A phenylalanine on a surface loop, with acidic side chains close by, marks the site considered here on an F5/8 type C domain-containing protein from Pseudomonadota. The binder is a nanobody, numbered sequentially rather than by an antibody convention. All structures and binding effects described here are computed predictions, not experimental findings.

Target sequence, possibly one domain of the protein: MAKILVTKYENQADATVCEVAYESQADLCWYETPYEQQAQGDAKWLFVDYESQASFKIFKVKYEGQADIKAFQVKYPEQAGWRNAAHKFVGKMG

Starting nanobody: QVQLQESGGGLVQPGGSLRLSCAASGTIFSLSSMGWYRQAPGKERELVASITSNGIPPYAESVEGRFTISRDNVKNTLYLQMNSLKPEDTAMYYCRDRTRNSWGQGTQVTVSS

Folding the sequences together gives this model.
Amino acid sequence: MAKILVTKYENQADATVCEVAYESQADLCWYETPYEQQAQGDAKWLFVDYESQASFKIFKVKYEGQADIKAFQVKYPEQAGWRNAAHKFVGKMG
Amino acid sequence: QVQLQESGGGLVQPGGSLRLSCAASGTIFSLSSMGWYRQAPGKERELVASITSNGIPPYAESVEGRFTISRDNVKNTLYLQMNSLKPEDTAMYYCRDRTRNSWGQGTQVTVSS
Repeated sequence: MAKILVTKYENQADATVCEVAYESQADLCWYETPYEQQAQGDAKWLFVDYESQASFKIFKVKYEGQADIKAFQVKYPEQAGWRNAAHKFVGKMG
Repeated sequence: QVQLQESGGGLVQPGGSLRLSCAASGTIFSLSSMGWYRQAPGKERELVASITSNGIPPYAESVEGRFTISRDNVKNTLYLQMNSLKPEDTAMYYCRDRTRNSWGQGTQVTVSS
């Protein structure tokens, strides 16, 4: 389950994430769910508030050159998934 | 980059109502997971209500049935309607963009007779 904490500082995070403007630029297309049972895999994200709840911690960065993951938010869960199947974080977020 | 401005706090008697607003800028508000948090003196900040980008609003048990979170994606504004207020609801209330971990400065709510 991808229970995602957005950290205040980069050194608290497992990866840096940059939001990109287009799906074609993304390593990962993600979908927001409020339900834990729907947060299966890496790409269906439940946001959490505490480190003890988190499966994966991210720090948001402004520029894609600084980012471990280029991310694009999608509207429908069927659109969620990795676009770069060789990415080093595949299978690591959930 | 993300700026959040709360308003609508104040002093109210028990049983009264307040409506908090949070104006957002510097973000794509319609894609943001948003939340209201509160912090009473000497206590940790706690989640009161959140609302997903799709509009699904989970609540803390202590406020369920009394508080209503909503969002207006045209005005980029998050709301918290607080009814049947109790002295225990006294706190600084904060708006948060959970997707980007950005906080507002807070608005004080005081429930006192």

That phenylalanine, target F47, meets binder S33 in CDR1 and R98 and T99 in CDR3. Target D49 pairs with binder R96 and R98 and hydrogen-bonds to framework Y37, while CDR2 covers target E32, P34 and Y35. Each design is compared with the parent sequence, meaning the best one so far.

The design T52L+S53G+N54D+T99E alters two loops. Binder T52 rests on target E32 and P34, S53 hydrogen-bonds to target E32 and Q73, and N54 grazes the surface. Binder T99 lies against target W30 and F47, its backbone bonded to K60. After these mutations, predicted affinity is far lower, and no reliable pose emerges. Losing the serine hydroxyl or placing an acid near target E19 could contribute, but the effects cannot be separated.

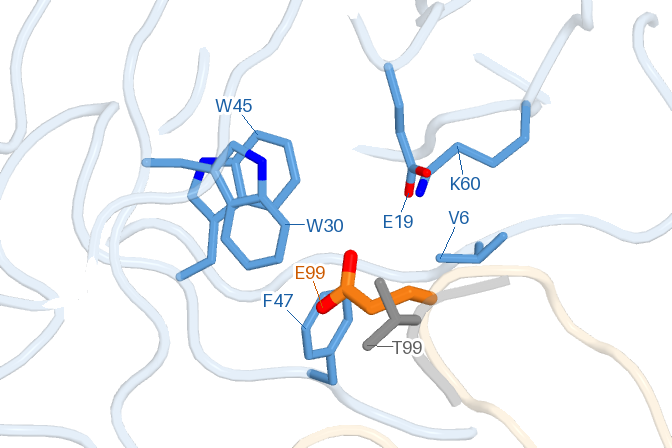
T99E overlaid on the parent pose near target E19, W30, F47 and K60, with the old side chain gray, the new one orange and target residues blue. The close-ups each come from a single predicted structure, whose polar contacts are dashed; the text goes by what most predictions agree on, which may be fewer bonds.

T52F alone replaces the threonine lying against target E32 and P34. Applied to this binder, it yields a looser predicted complex, with no dependable placement. The space beside the target loop probably suits a small side chain better than a phenyl ring.

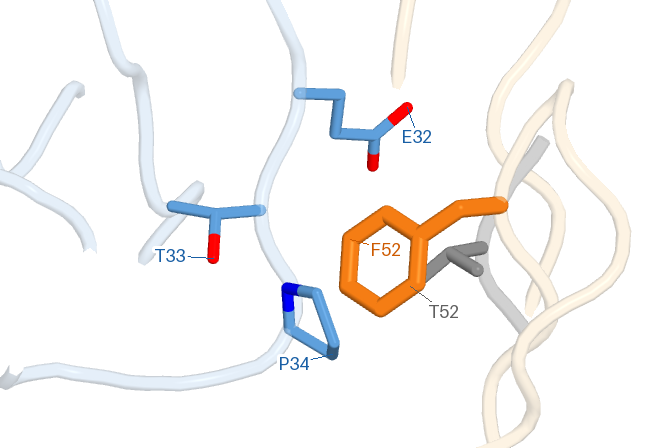
T52F beside target E32, T33 and P34.

T52R+I56V+R98E+T99R changes both threonines again, along with I56, which touches target P34 and Y35, and R98, which bridges to target D49 and engages the ring and backbone region of F47. The variant's modelled grip loosens greatly, and its pose is uncertain. An acid facing D49 is a plausible cause, as is bulk at binder position 52.

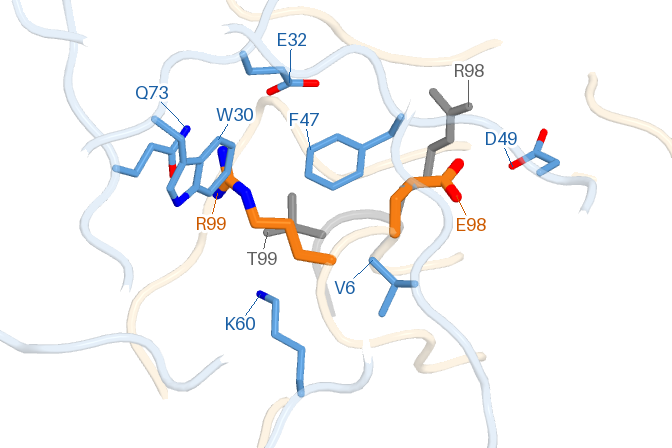
T99R and R98E overlaid on the parent pose near target W30, F47, D49 and K60.

N54D+T99D puts aspartates in place of the asparagine skimming target Y31, E32 and K75 and the threonine on target W30 and F47. For this variant, predicted affinity declines sharply, leaving no trustworthy contacts to inspect. Target E32 and E19 may repel the new charges, though neither mutation is tested alone.

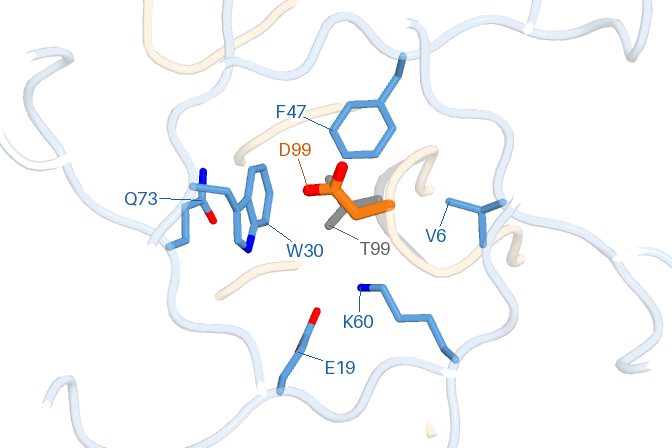
T99D overlaid on the parent pose near target E19, W30, F47 and K60.

N54T gives that lightly engaged asparagine a neutral replacement. Where it is made, computed affinity is essentially preserved, and the starting sequence remains the parent. The threonine only brushes target K75, so little seems to be gained or lost.

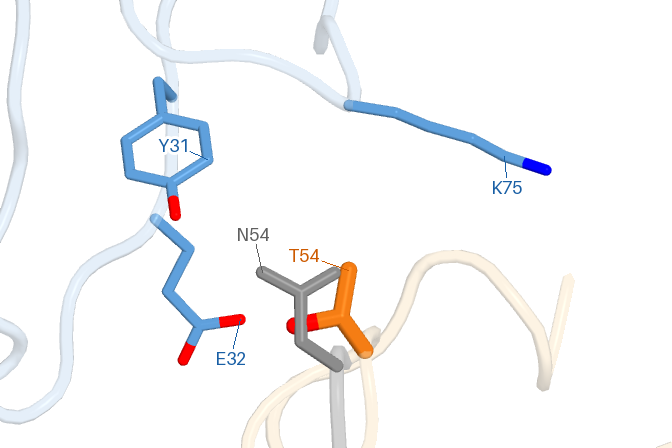
N54T near target Y31, E32 and K75.

S53F removes the hydroxyl that bonds to target E32 and Q73. The variant's expected affinity decreases, and no convincing pose is found. Phenylalanine cannot replace those side-chain hydrogen bonds and probably crowds this polar spot.

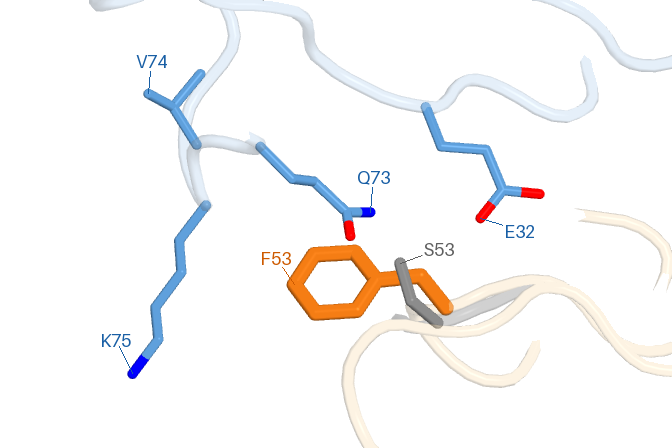
S53F near target E32, Q73, V74 and K75.

L31F+T99Y replaces the leucine against target Q73 and the threonine on target W30 and F47. After both mutations, predicted affinity is about the same, and neither is kept. Binder F31 retains the packing and backbone bond to Q73. Y99 spreads across target E19, W30, W45, F47 and K60 but loses the backbone bond to K60, which may offset the wider contact.

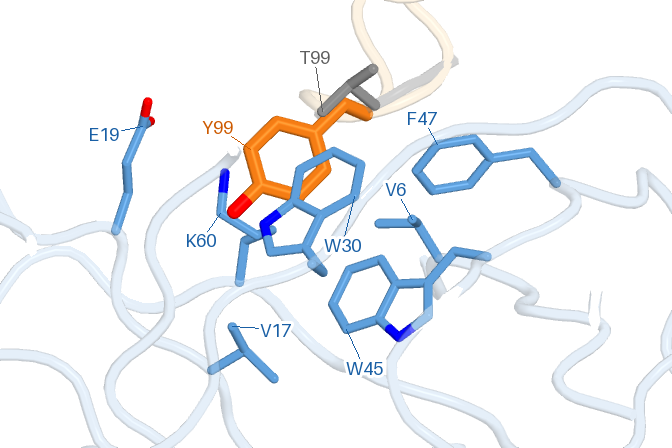
T99Y among target E19, W30, W45, F47 and K60.

N54Q+T99S lengthens the amide that scarcely reaches target K75 and trims the threonine on target W30 and F47. The pair yields a tighter predicted binder, which becomes the parent sequence. Q54 now lies against K75. S99 gives up the aromatic packing but keeps its backbone bond to target K60, and binder R100 now sits near that like-charged lysine. Glutamine's longer reach is a plausible source of the gain, although it is not isolated.

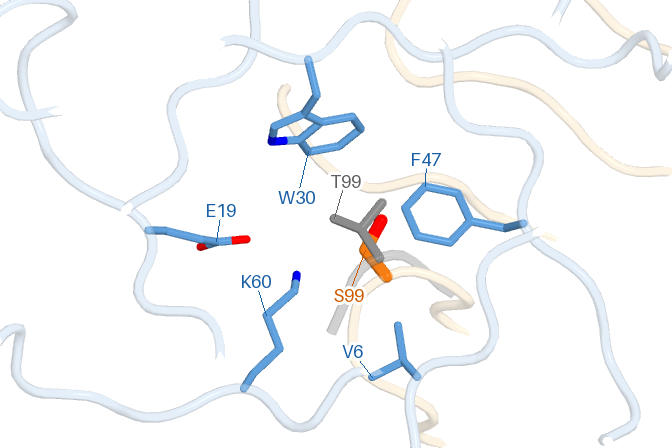
T99S near target E19, W30, F47 and K60.

R96K exchanges one base for another in a salt bridge to target D49. The modelled grip tightens, and the mutation is carried forward. Lysine keeps the bridge, while a backbone hydrogen bond from binder R45 to target Y50 disappears. These contacts do not explain the gain.

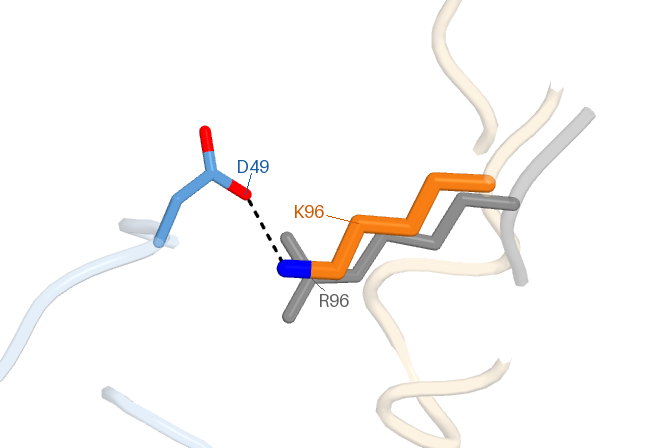
R96K beside target D49.

S53T+R98K alters the serine bonded to target E32 and Q73 and the arginine that holds target F47 and D49. For this variant, predicted affinity declines. T53 retains the hydrogen bonds and adds packing against Q73, whereas K98 still touches F47 but loses the bond to its backbone and the bridge to D49. Binder Q54 also leaves target K75. From this design alone, either mutation could be responsible.

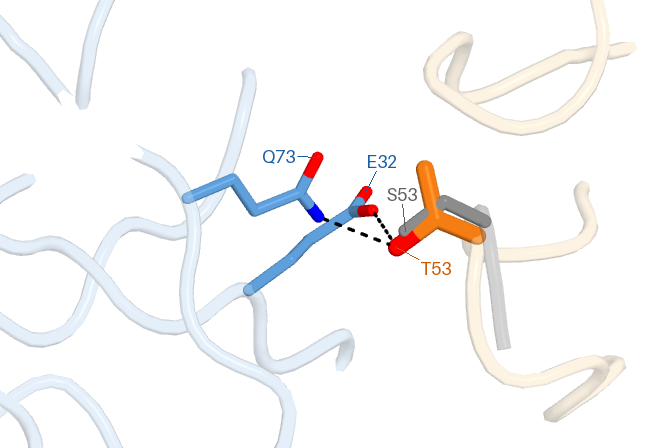
S53T beside target E32 and Q73.

R98K by itself replaces the same arginine at target F47 and D49. Here computed affinity is roughly preserved, and the parent sequence stands. K98 again keeps only its packing on F47, so the arginine's polar contacts appear dispensable. The preceding loss therefore points to S53T, alone or in combination, perhaps because its added methyl shifts CDR2.

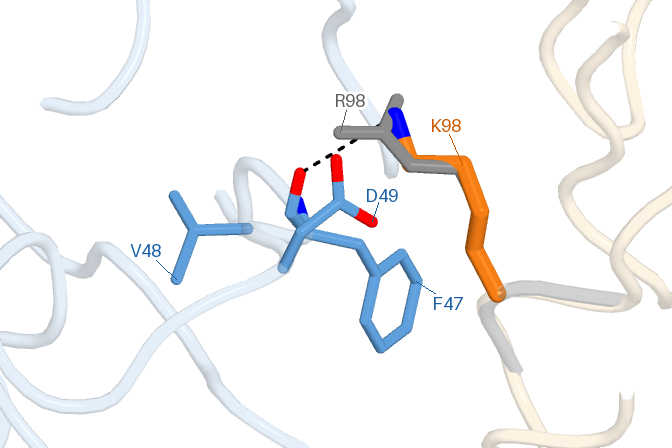
R98K beside target F47, V48 and D49.

Q54N+K96R+S99T+N101D restores the starting residues facing target K75, D49 and K60, and changes N101, which touches target V6 and hydrogen-bonds to its backbone. The variant's expected affinity decreases greatly, and its placement is unresolved. Undoing the earlier gains probably contributes, and aspartate lacks asparagine's side-chain hydrogen-bond donor.

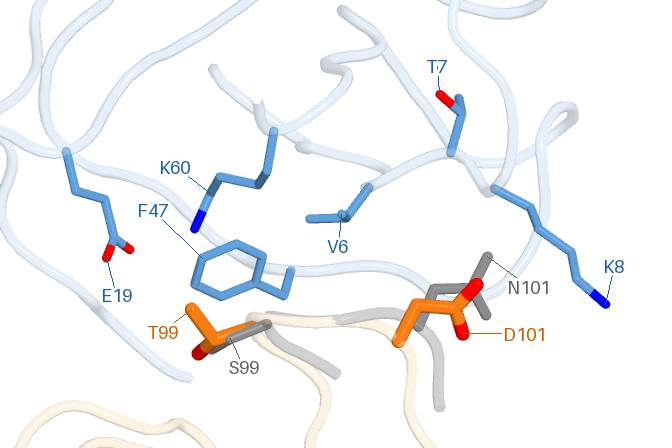
S99T and N101D near target V6, K8, F47 and K60.

P58I+S99T+R100E+N101D changes the proline on target P34, the serine bonded to target K60, the arginine paired with target E19 but close to K60, and the asparagine on target V6. After these mutations, predicted affinity is higher, and all four enter the parent sequence. I58 reaches target Y35 as well as P34, T99 keeps the backbone bond, and E100 forms a salt bridge with K60. D101 loses the hydrogen bond to V6, and binder Q54 loses its packing on target K75. Broader hydrophobic contact and relief of charge repulsion may outweigh those losses.

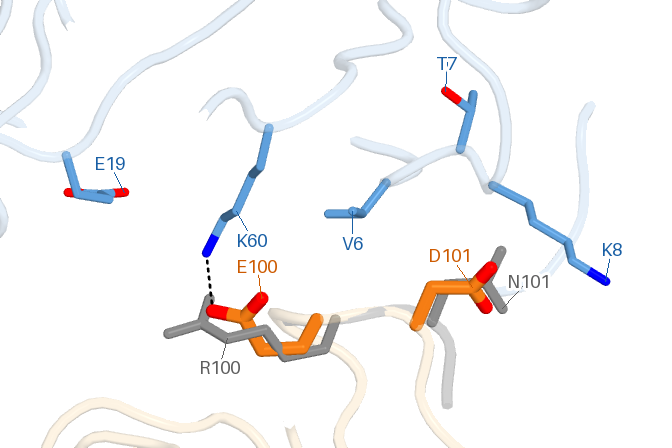
N101D and R100E near target V6, K8, E19 and K60.

T99S removes a methyl from the residue whose backbone bonds to target K60. It yields a binder predicted to be about equivalent to the parent, so threonine stays. Serine retains the bond and touches target F47. This indifference suggests that N54Q drove the earlier gain of N54Q+T99S, although the surrounding sequence differs.

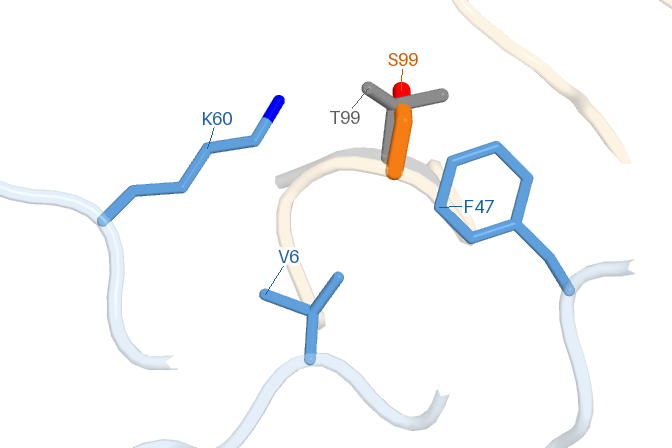
T99S near target V6, F47 and K60.

E100N+D101N neutralizes the acids that bridge to target K60 and rest on target V6. The modelled grip tightens, and this design becomes the parent sequence. N100 hydrogen-bonds to K60, and N101 regains the bond to the V6 backbone. Elsewhere, binder Q54 bonds to the backbone of target K75, and T99 settles against target F47. Neutral amides may suit this edge because they offer hydrogen bonds without bringing negative charge near target E19.

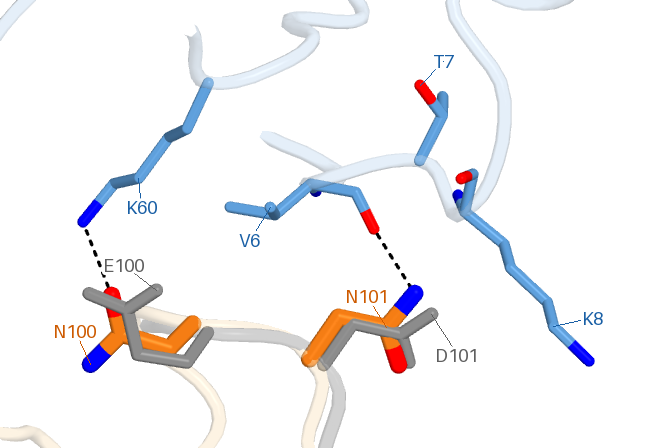
D101N and E100N near target V6, T7, K8 and K60.

L31P+S33D changes a leucine now only grazing target Q73 and the serine that bonds to target E32 and touches F47. For this variant, predicted affinity declines steeply, with no credible pose. Aspartate would probably repel E32, and proline may distort CDR1.

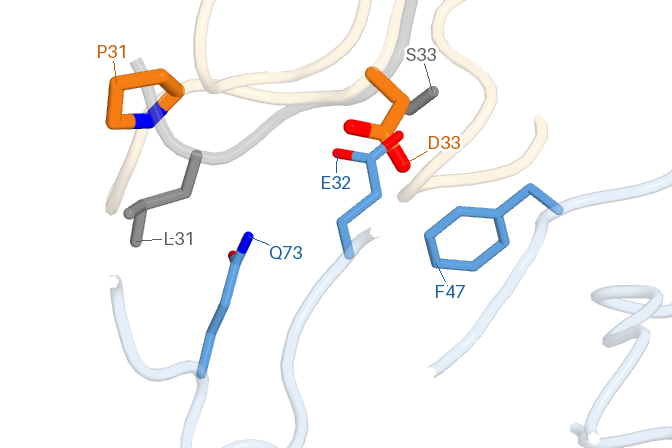
S33D and L31P overlaid on the parent pose near target E32, F47 and Q73.

S33R puts a positive charge in place of the same serine at target E32 and F47. Where it is made, computed affinity falls far, and the binder cannot be placed reliably. Since the charge complements E32, excess size or loss of the hydroxyl is the likelier problem.

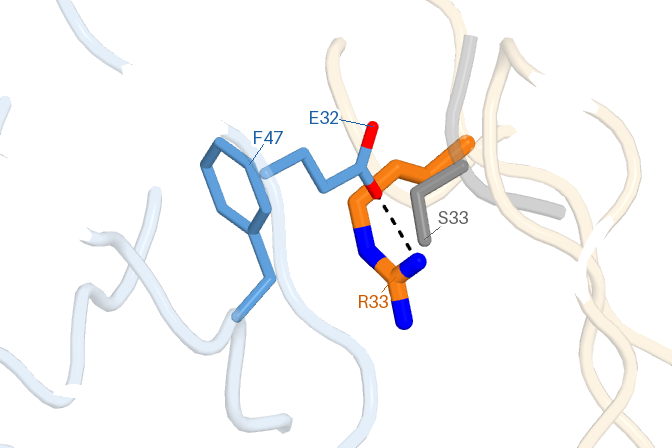
S33R beside target E32 and F47.

Q54N+I58Y+K96R+N101D changes the binder's contacts with target K75, the P34 and Y35 patch, D49 and V6, respectively. The variant's expected affinity decreases greatly, and the parent is retained. N54 keeps the backbone bond to K75 without the packing, Y58 touches only Y35, R96 keeps its bridge, and D101 loses the bond to V6. Binder S53 also loses a hydrogen bond to target E32, and T99 leaves target F47. Several small losses probably add up.

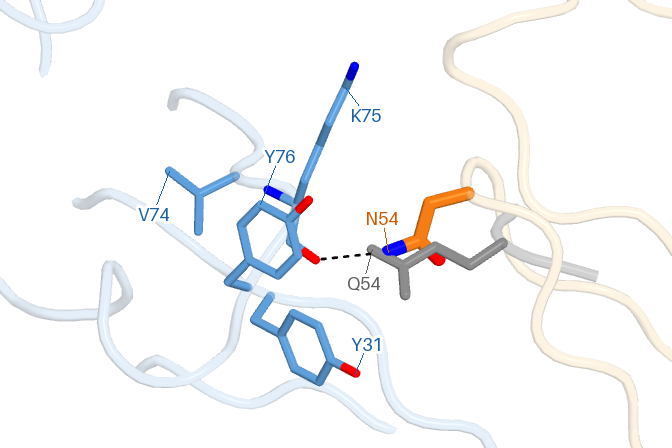
Q54N near target Y31, V74, K75 and Y76.

The best design overall is N54Q+P58I+R96K+R100N relative to the start. It is predicted to bind far better than the starting nanobody, and its interface is modelled with confidence.

Final nanobody: QVQLQESGGGLVQPGGSLRLSCAASGTIFSLSSMGWYRQAPGKERELVASITSQGIPIYAESVEGRFTISRDNVKNTLYLQMNSLKPEDTAMYYCKDRTNNSWGQGTQVTVSS

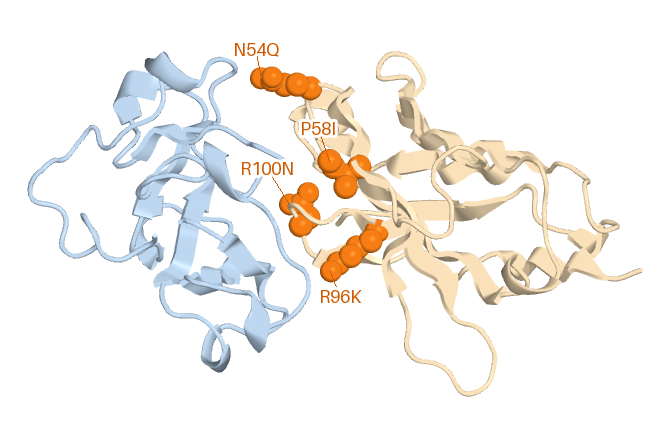
The whole final complex, with the target pale blue, the binder pale orange and side chains that differ from the start as orange spheres.

The predictions favor a binder with small hydroxyl residues around target E32: serine at 33 and 53 and threonine at 52. Beside them, isoleucines at 56 and 58 cover target P34 and Y35, and glutamine at 54 reaches target K75. Target D49 is best served by binder Y37 and lysine at 96, with arginine or lysine at 98 lying against target F47. Threonine or serine at 99 preserves the backbone bond to target K60, and asparagines at 100 and 101 are the preferred pair for K60 and the backbone of target V6.

The predictions disfavor bulky side chains at binder positions 33, 52 and 53. Acids at 33, 54, 98 and 99 appear only in combined designs with much weaker predicted binding, so they warrant caution without individual blame. Overall, the models favor side chains that fit the available space over those that merely add contact area or an opposite charge.